# Editing a minibinder against a bacterial TIR-like domain protein

We began with a 63-residue minibinder, a short strand and two helices, set against a bacterial protein annotated as a predicted nucleotide-binding protein with a TIR-like domain.

Target sequence: MHEDLADAQHEAKAAPAAPVHVSEKVSPSRRVFVVHGHDGEARELVARFLKSMDFEPVILHEQANQGGTVIEKFEANSDVGFAVVLLTPDDLGRSLKEEELKPRARQNVLLELGYFIGHLGRNKVCALKRGDVELPSDYVGVVWEKMDDGGGWKLALARELKAAGHEVDLNKAFSL

Starting design: EKYVYEEDSGLDIKKIEEMIEDAEKNKKKNPKLYNELKKTFIQLMEDFLLSEETVKIFKKFLQ

The two are predicted to dock like this:
Amino acid sequence: MHEDLADAQHEAKAAPAAPVHVSEKVSPSRRVFVVHGHDGEARELVARFLKSMDFEPVILHEQANQGGTVIEKFEANSDVGFAVVLLTPDDLGRSLKEEELKPRARQNVLLELGYFIGHLGRNKVCALKRGDVELPSDYVGVVWEKMDDGGGWKLALARELKAAGHEVDLNKAFSL
Amino acid sequence: EKYVYEEDSGLDIKKIEEMIEDAEKNKKKNPKLYNELKKTFIQLMEDFLLSEETVKIFKKFLQ
Repeated sequence: MHEDLADAQHEAKAAPAAPVHVSEKVSPSRRVFVVHGHDGEARELVARFLKSMDFEPVILHEQANQGGTVIEKFEANSDVGFAVVLLTPDDLGRSLKEEELKPRARQNVLLELGYFIGHLGRNKVCALKRGDVELPSDYVGVVWEKMDDGGGWKLALARELKAAGHEVDLNKAFSL
Repeated sequence: EKYVYEEDSGLDIKKIEEMIEDAEKNKKKNPKLYNELKKTFIQLMEDFLLSEETVKIFKKFLQ
């Protein structure tokens, strides 16, 4: 009875040295999508704030001449590292239990919110809610900031941008 | 509780189909997009009374 040589399998996986979390020093793009419905004032307030903080707002629907779809605009601006999604009471809807139509955020904006989270990651998307807009359910892990008249949303947005890795002067955001 | 919108406020089917195509094209490179789009479609169907066409498209993607 012949016994073949059994090769010992060297399964010793050397534990690597403590992992080095190398953060490349390349600054994130300062271009920021502004996804909006029909509220032009809210769009402009956000755009002006972003410009004042040395970001470049990219208004998706202003680039319709580049092919018209959200996907095409995202591909044309692939260096964008953050998105601000505006939820404004632009459409009319109702609960099935009620007869009265009330102002609601556009369903298409909710669809786009999920799309941008998928592309950018949840930590690179900030949702601002203006007016008396209610969502039918809680979108888990999405931070909704009220776009209040007092301007608290500016500091909230600046904090989200800083958390996403951008250089942001929070004292400037507070004073604006 | 489900919601219904006026006809003009409905979801854009062309946009949905393009998002699906993008997610499928990039499924291996960016499975997060595929997964987040699935979550979004489920959430929209749970929250809204959607057209039969929209529901068919969502359900086909979710299979």

All structures and binding outcomes here came from computed models of the complex, and none was measured. As we go, residues numbered up to 63 are the binder's, and all higher numbers are the target's.

Picture the binder lying across two surfaces. Around its strand, K2, V4 and E6 made backbone hydrogen bonds with target L96, R94 and L92, while Y5 lay against D91, R104 and Q107. Its helices covered the target helix running from Q107 to H119, with K15, M19, T40, F41 and L44 gathered around L111. Further along, Q43, D47 and F48 met the target loop from P136 to Y139.

Each step edited the best design so far, which we will call the reference.

## Step 1: K2->L/D22->T/E36->D

Against the target, the K2->L/D22->T/E36->D form was predicted to perform worse than the reference. L2 kept the backbone bond to L96. T22 traded hydrogen bonds with Y115 and H119 for bonding to E72, and the shorter D36 lost the salt bridge to R122, meeting Y115 and H119 instead. The whole pose shifted, perhaps because both helices lost polar anchors together.

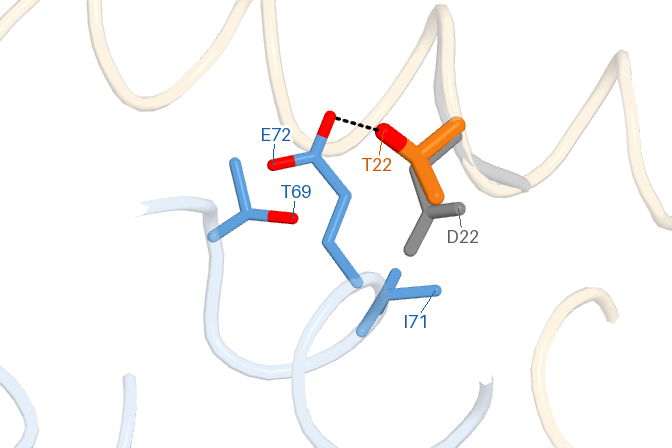
D22->T near target T69, I71 and E72, with the old binder laid onto the new pose; old side chains are gray, new ones orange and target residues blue. Dashes in these pictures mark polar contacts in a single prediction; the text follows the consensus of the predictions, so the two can differ.

## Step 2: E7->G/K32->R/T40->V

With E7->G/K32->R/T40->V, the binder ranked alongside the reference in predicted binding. Where K32 had only grazed G118, arginine hydrogen-bonded to the backbone of I117, G118 and H119. V40 kept L111 but lost G114, and position 7 had no lasting contact either way. Gains and losses may have cancelled, and the starting design stayed.

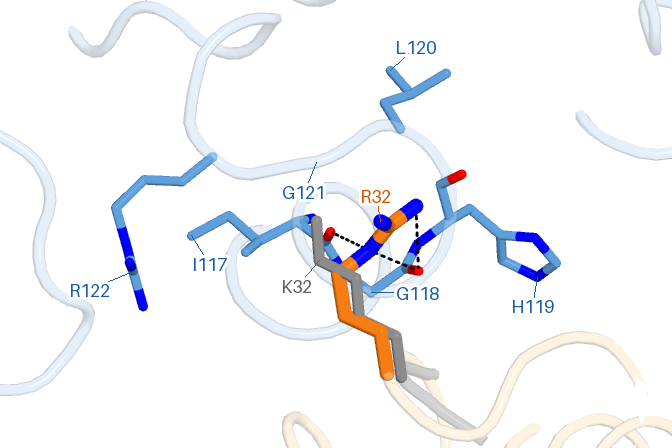
K32->R beside the target stretch from I117 to R122.

## Step 3: K15->L/K32->R/D47->E

The predicted effect of K15->L/K32->R/D47->E was stronger binding. L15 gave up a salt bridge with E112 and packed against both L111 and E112, plausibly a better match for that largely nonpolar patch. R32 bonded to the backbone of G118 and H119; arginine suits helix ends, where carbonyls lie exposed. E47 kept P136 but lost the hydrogen bond to S137. No edit could be credited alone, and all three entered the new reference.

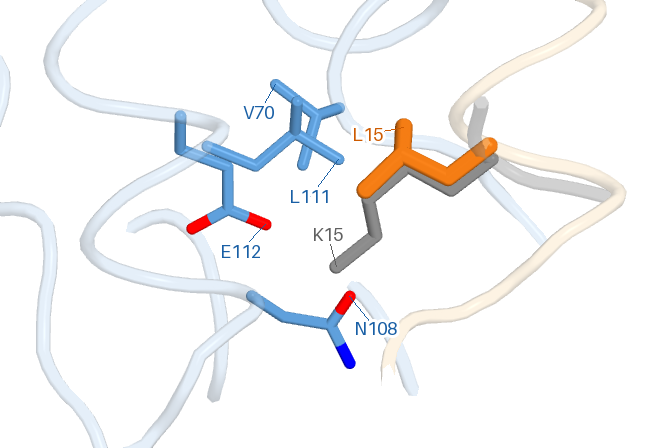
K15->L among target V70, N108, L111 and E112.

## Step 4: S9->G/D22->H

Modelled binding after S9->G/D22->H was worse than that of the reference. G9 lost the packing serine had made on D91, and glycine may also have loosened the loop. H22 kept the hydrogen bond to Y115, lost that to H119, and settled against I71 and E75. Neither edit was kept from this step.

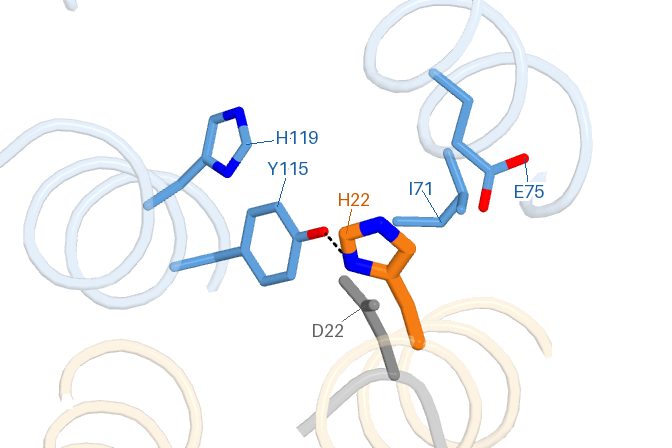
D22->H with target I71, E75, Y115 and H119.

## Step 5: Y3->R/E6->M/E18->Y

For Y3->R/E6->M/E18->Y, predicted binding moved in neither direction. R3 left R94 and S95 and put a positive charge near R104, while M6 lost the backbone bond to L92. Meanwhile, Y18 spread against I71, F74 and E75, where glutamate had only brushed I71. Better helix packing may have offset a poorer strand, and the reference stood.

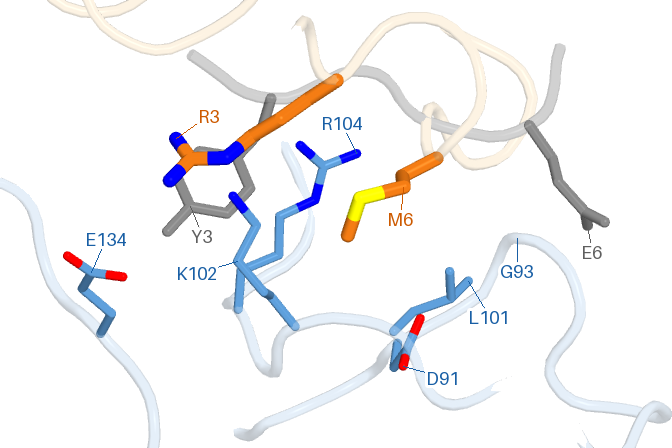
Y3->R/E6->M near target D91, G93, L101 and R104, with the old binder laid onto the new pose.

## Step 6: Y3->F/L11->H/L33->F

The Y3->F/L11->H/L33->F form performed far worse than the reference in the predictions. F33 kept leucine's partners, and F3 exchanged R104 for P136. The clearest loss was at position 11, where leucine had rested on Q107 and L111 and histidine merely skimmed N108. A polar ring probably filled that space poorly, although it was not tested alone.

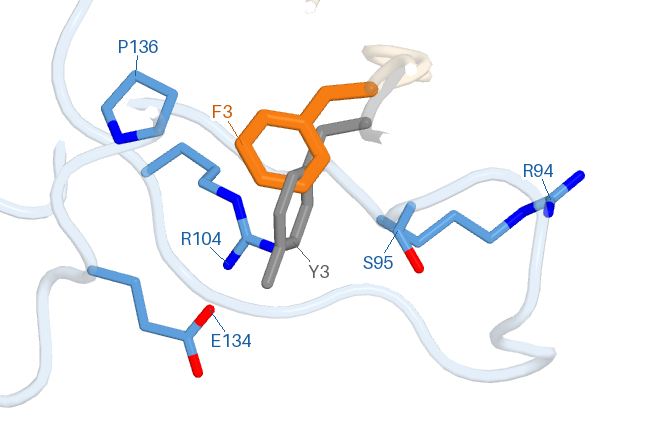
Y3->F with target R94, S95, R104 and P136.

## Step 7: D22->H/E36->T

With D22->H/E36->T, the binder ranked above the reference in computed binding. H22 lost the bond to H119 but kept Y115 and packed against F74, removing a negative charge from the neighbourhood of E75. T36 stayed on I117 and G118 without the salt bridge to R122. Elsewhere, N30 bonded to the backbone of H119 and K39 reached V140. Both edits were carried forward.

Notice that step 4 had made the same histidine edit on the same reference. The accompanying edit evidently mattered.

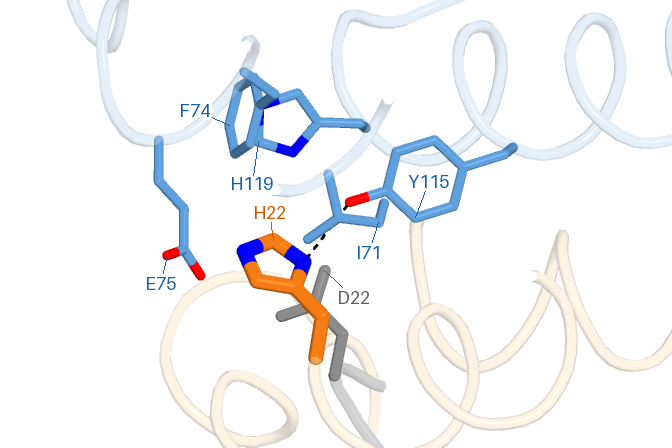
D22->H among target I71, F74, E75, Y115 and H119.

## Step 8: K2->V/Q43->L

The expected effect of K2->V/Q43->L was much weaker binding. V2 lost both the backbone bond and the packing with L96. L43 still touched Y139, but lacking glutamine's amide, it could not hydrogen-bond to the backbone of D138 and V140. Separate edges of the interface thus loosened, and either could explain the drop.

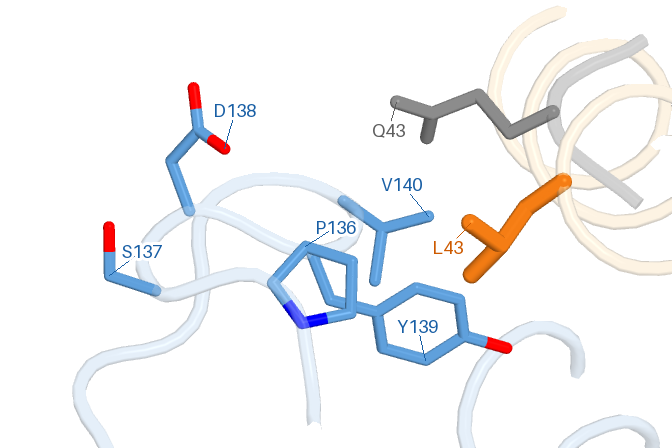
Q43->L beside the target loop from P136 to V140.

## Step 9: L11->E/E18->P/L37->S

Predicted binding after L11->E/E18->P/L37->S was far worse than that of the reference. Previously, L11 had packed on Q107, N108 and L111, E18 had bonded to the backbone of G68, and L37 had grazed Y115. The edited binder could not be placed reliably, leaving no new contacts to read. Proline within a helix and the loss of nonpolar side chains may have disrupted the fold as well as the interface.

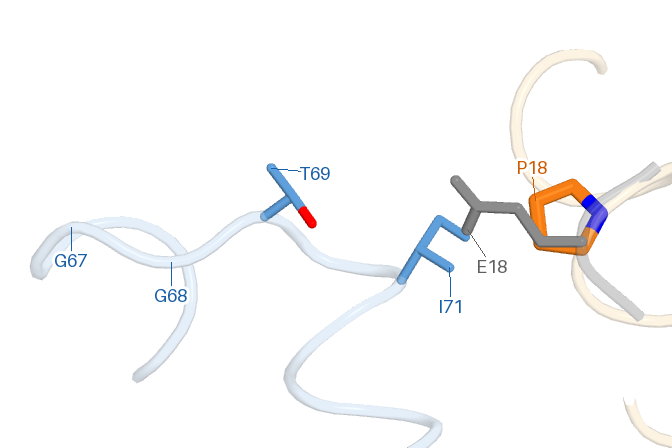
E18->P with target G67, G68, T69 and I71.

## Step 10: H22->D/R32->K/E47->D

For H22->D/R32->K/E47->D, the predicted direction of binding was sharply downward. Each edit restored a starting residue. D22 regained H119 but left F74 and sat near the like-charged E75. K32 lost the backbone bonds to G118 and H119, and D47 hardly reached P136. Even the distant K2 came away from L96. This supported the three replaced residues as a group.

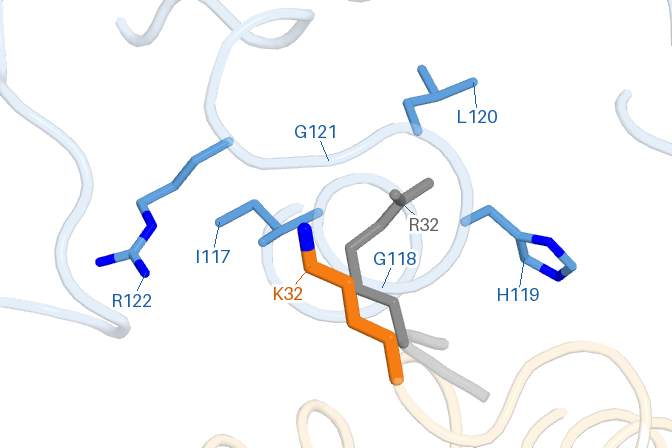
R32->K beside target residues I117 to R122.

## Step 11: T40->F/L49->F

Against the target, the T40->F/L49->F form was computed to perform far worse than the reference. F40 added L110 and Y139 to threonine's partners, yet R32, T36 and K39 lost packing on G118, I117 and V140, respectively. The large ring may have wedged the helices apart near the tiny G114. F49 also lost leucine's contact with L96.

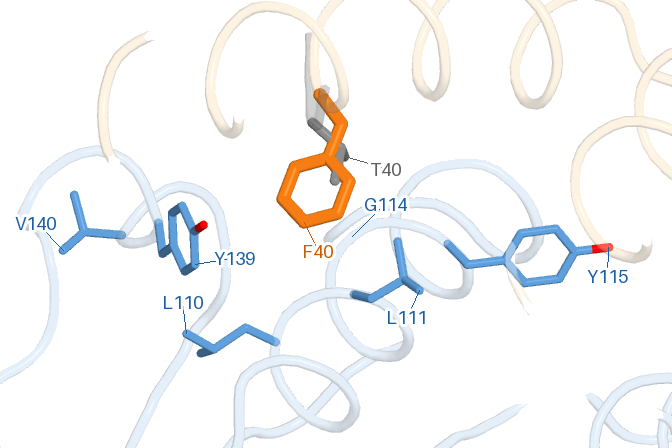
T40->F among target L110, L111, G114 and Y139.

## Step 12: I16->L/F41->N

With I16->L/F41->N, the binder ranked far below the reference in modelled binding. L16 still packed on L111, whereas N41 scarcely reached it, and R32 lost packing on G118 and G121. The likelier cause was replacing a large aromatic ring with a small amide in the nonpolar cluster.

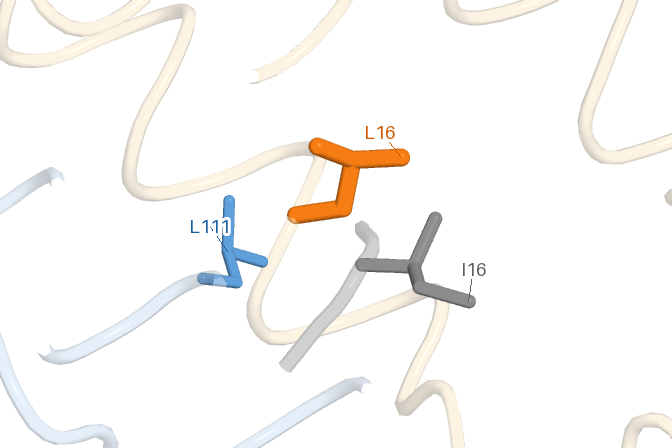
I16->L beside target L111.

## Step 13: I16->A/L50->M

The predicted effect of I16->A/L50->M was a large weakening of binding. Alanine was too short to keep isoleucine's packing on L111, while position 50 remained only marginally in touch with Q107. Over on the strand, Y3 lost R94, S95 and R104. A cavity at position 16 may have altered how the binder sat.

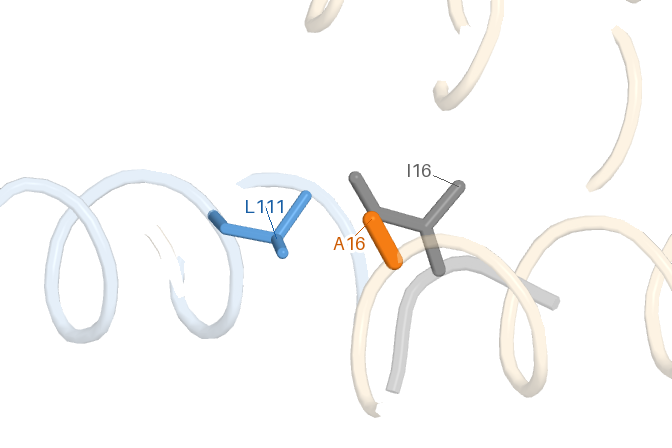
I16->A next to target L111.

## Step 14: E18->D/L37->F/L50->I

Computed binding after E18->D/L37->F/L50->I was far poorer than that of the reference. D18 exchanged the bond to G68 for packing on I71, F37 pressed against Y115, and I50 had no stable partner. Elsewhere, I16 lost L111, N30 lost H119 and R32 lost G121, though other contacts formed. These mixed changes did not readily explain so large a fall.

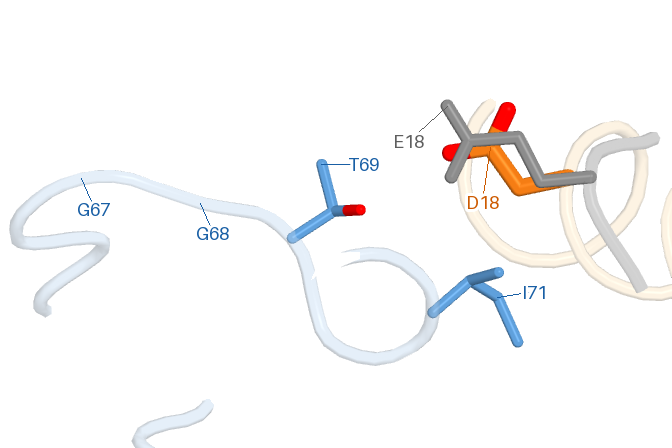
E18->D near target G67, G68, T69 and I71.

## Step 15: G10->L/L11->I/L50->V

For G10->L/L11->I/L50->V, predicted binding went steeply downward. I11 kept Q107 but lost N108 and L111, while positions 10 and 50 stayed at the fringe. K2 also came off L96, and Y3 off R94. The loop may have needed glycine's backbone freedom, leucine's particular shape, or both.

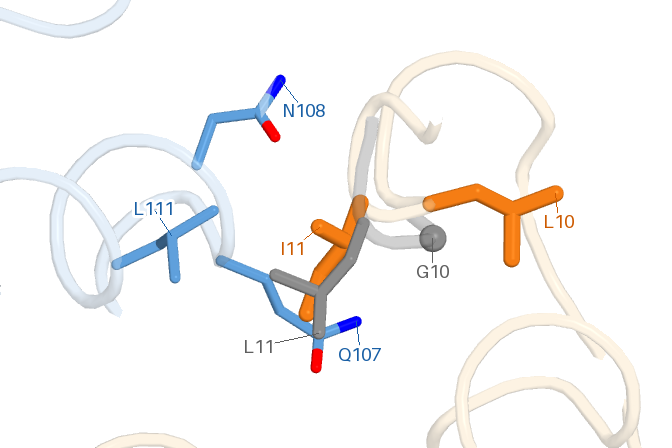
G10->L/L11->I with target Q107, N108 and L111.

## Step 16: Y5->A/I16->A/E47->R

The Y5->A/I16->A/E47->R form was predicted to perform far worse than the reference. Tyrosine had lain against D91, R104, R106 and Q107 and bonded to the backbone of A105; alanine offered only glancing contact. A16 again fell short of L111, while R47 stayed on P136 despite its reversed charge. Lost packing at positions 5 and 16 seemed the simplest explanation.

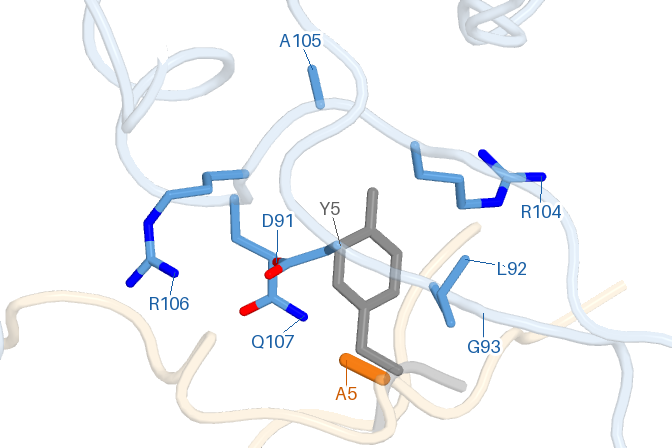
Y5->A among target D91, R104, A105, R106 and Q107.

## Step 17: E18->A/M19->I

With E18->A/M19->I, the binder ranked level with the reference in predicted binding. A18 lost the bond to G68 but touched I71. I19 kept L111 and Y115 and exchanged E112 for I71. Fresh nonpolar contact may have balanced the losses, and the reference was retained.

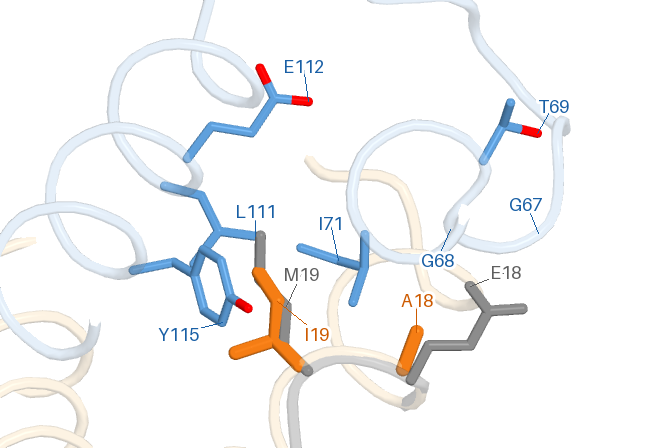
E18->A/M19->I near target G68, I71, L111, E112 and Y115.

## The resulting design: K15->L/D22->H/K32->R/E36->T/D47->E

The best design came from step 7 and included the edits of step 3. Its predicted binding ranked far above that of the start, and its interface was modelled with confidence.

Final sequence: EKYVYEEDSGLDIKLIEEMIEHAEKNKKKNPRLYNTLKKTFIQLMEEFLLSEETVKIFKKFLQ

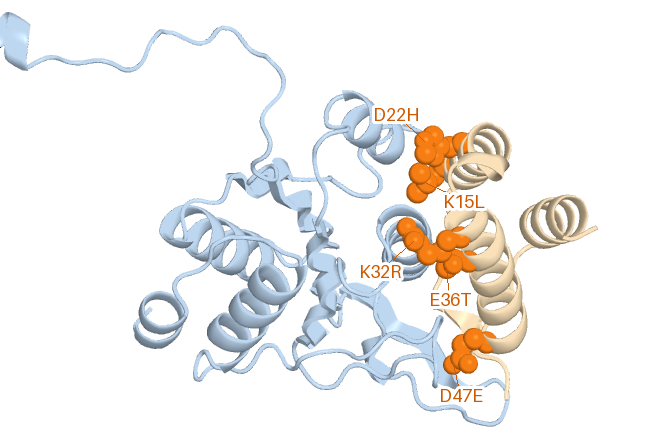
The whole final complex, with the target pale blue, the binder pale orange and side chains that differ from the start as orange spheres.

## What this target wants from a binder

So what should we take away? Since edits came in groups, each positional preference is an inference. Above all, the predictions favored a nonpolar cluster around target L111, built from binder L11, L15, I16, M19, F41 and L44. Isoleucine was tolerated at 19, and position 40 seemed to suit something small, threonine or valine.

They also favored backbone pairing along target L92 to L96, backed by the aromatic Y5. At the rim, they preferred side chains that hydrogen-bond to exposed target backbone: arginine at 32 for G118 and H119, and glutamine at 43 for D138 and V140. Histidine at 22, against F74 and Y115, was favored together with threonine at 36, and the best design carried glutamate at 47 against P136. The starting salt bridges to E112 and R122 appeared dispensable.

The predictions argued against polar residues at 11 or 41, alanine at 5 or 16, bulk at 40, and proline at 18, a position that accepted tyrosine or alanine. New contacts at an edited residue were no guarantee of improvement, and the favored designs kept the strand, the central cluster and the rim seated together.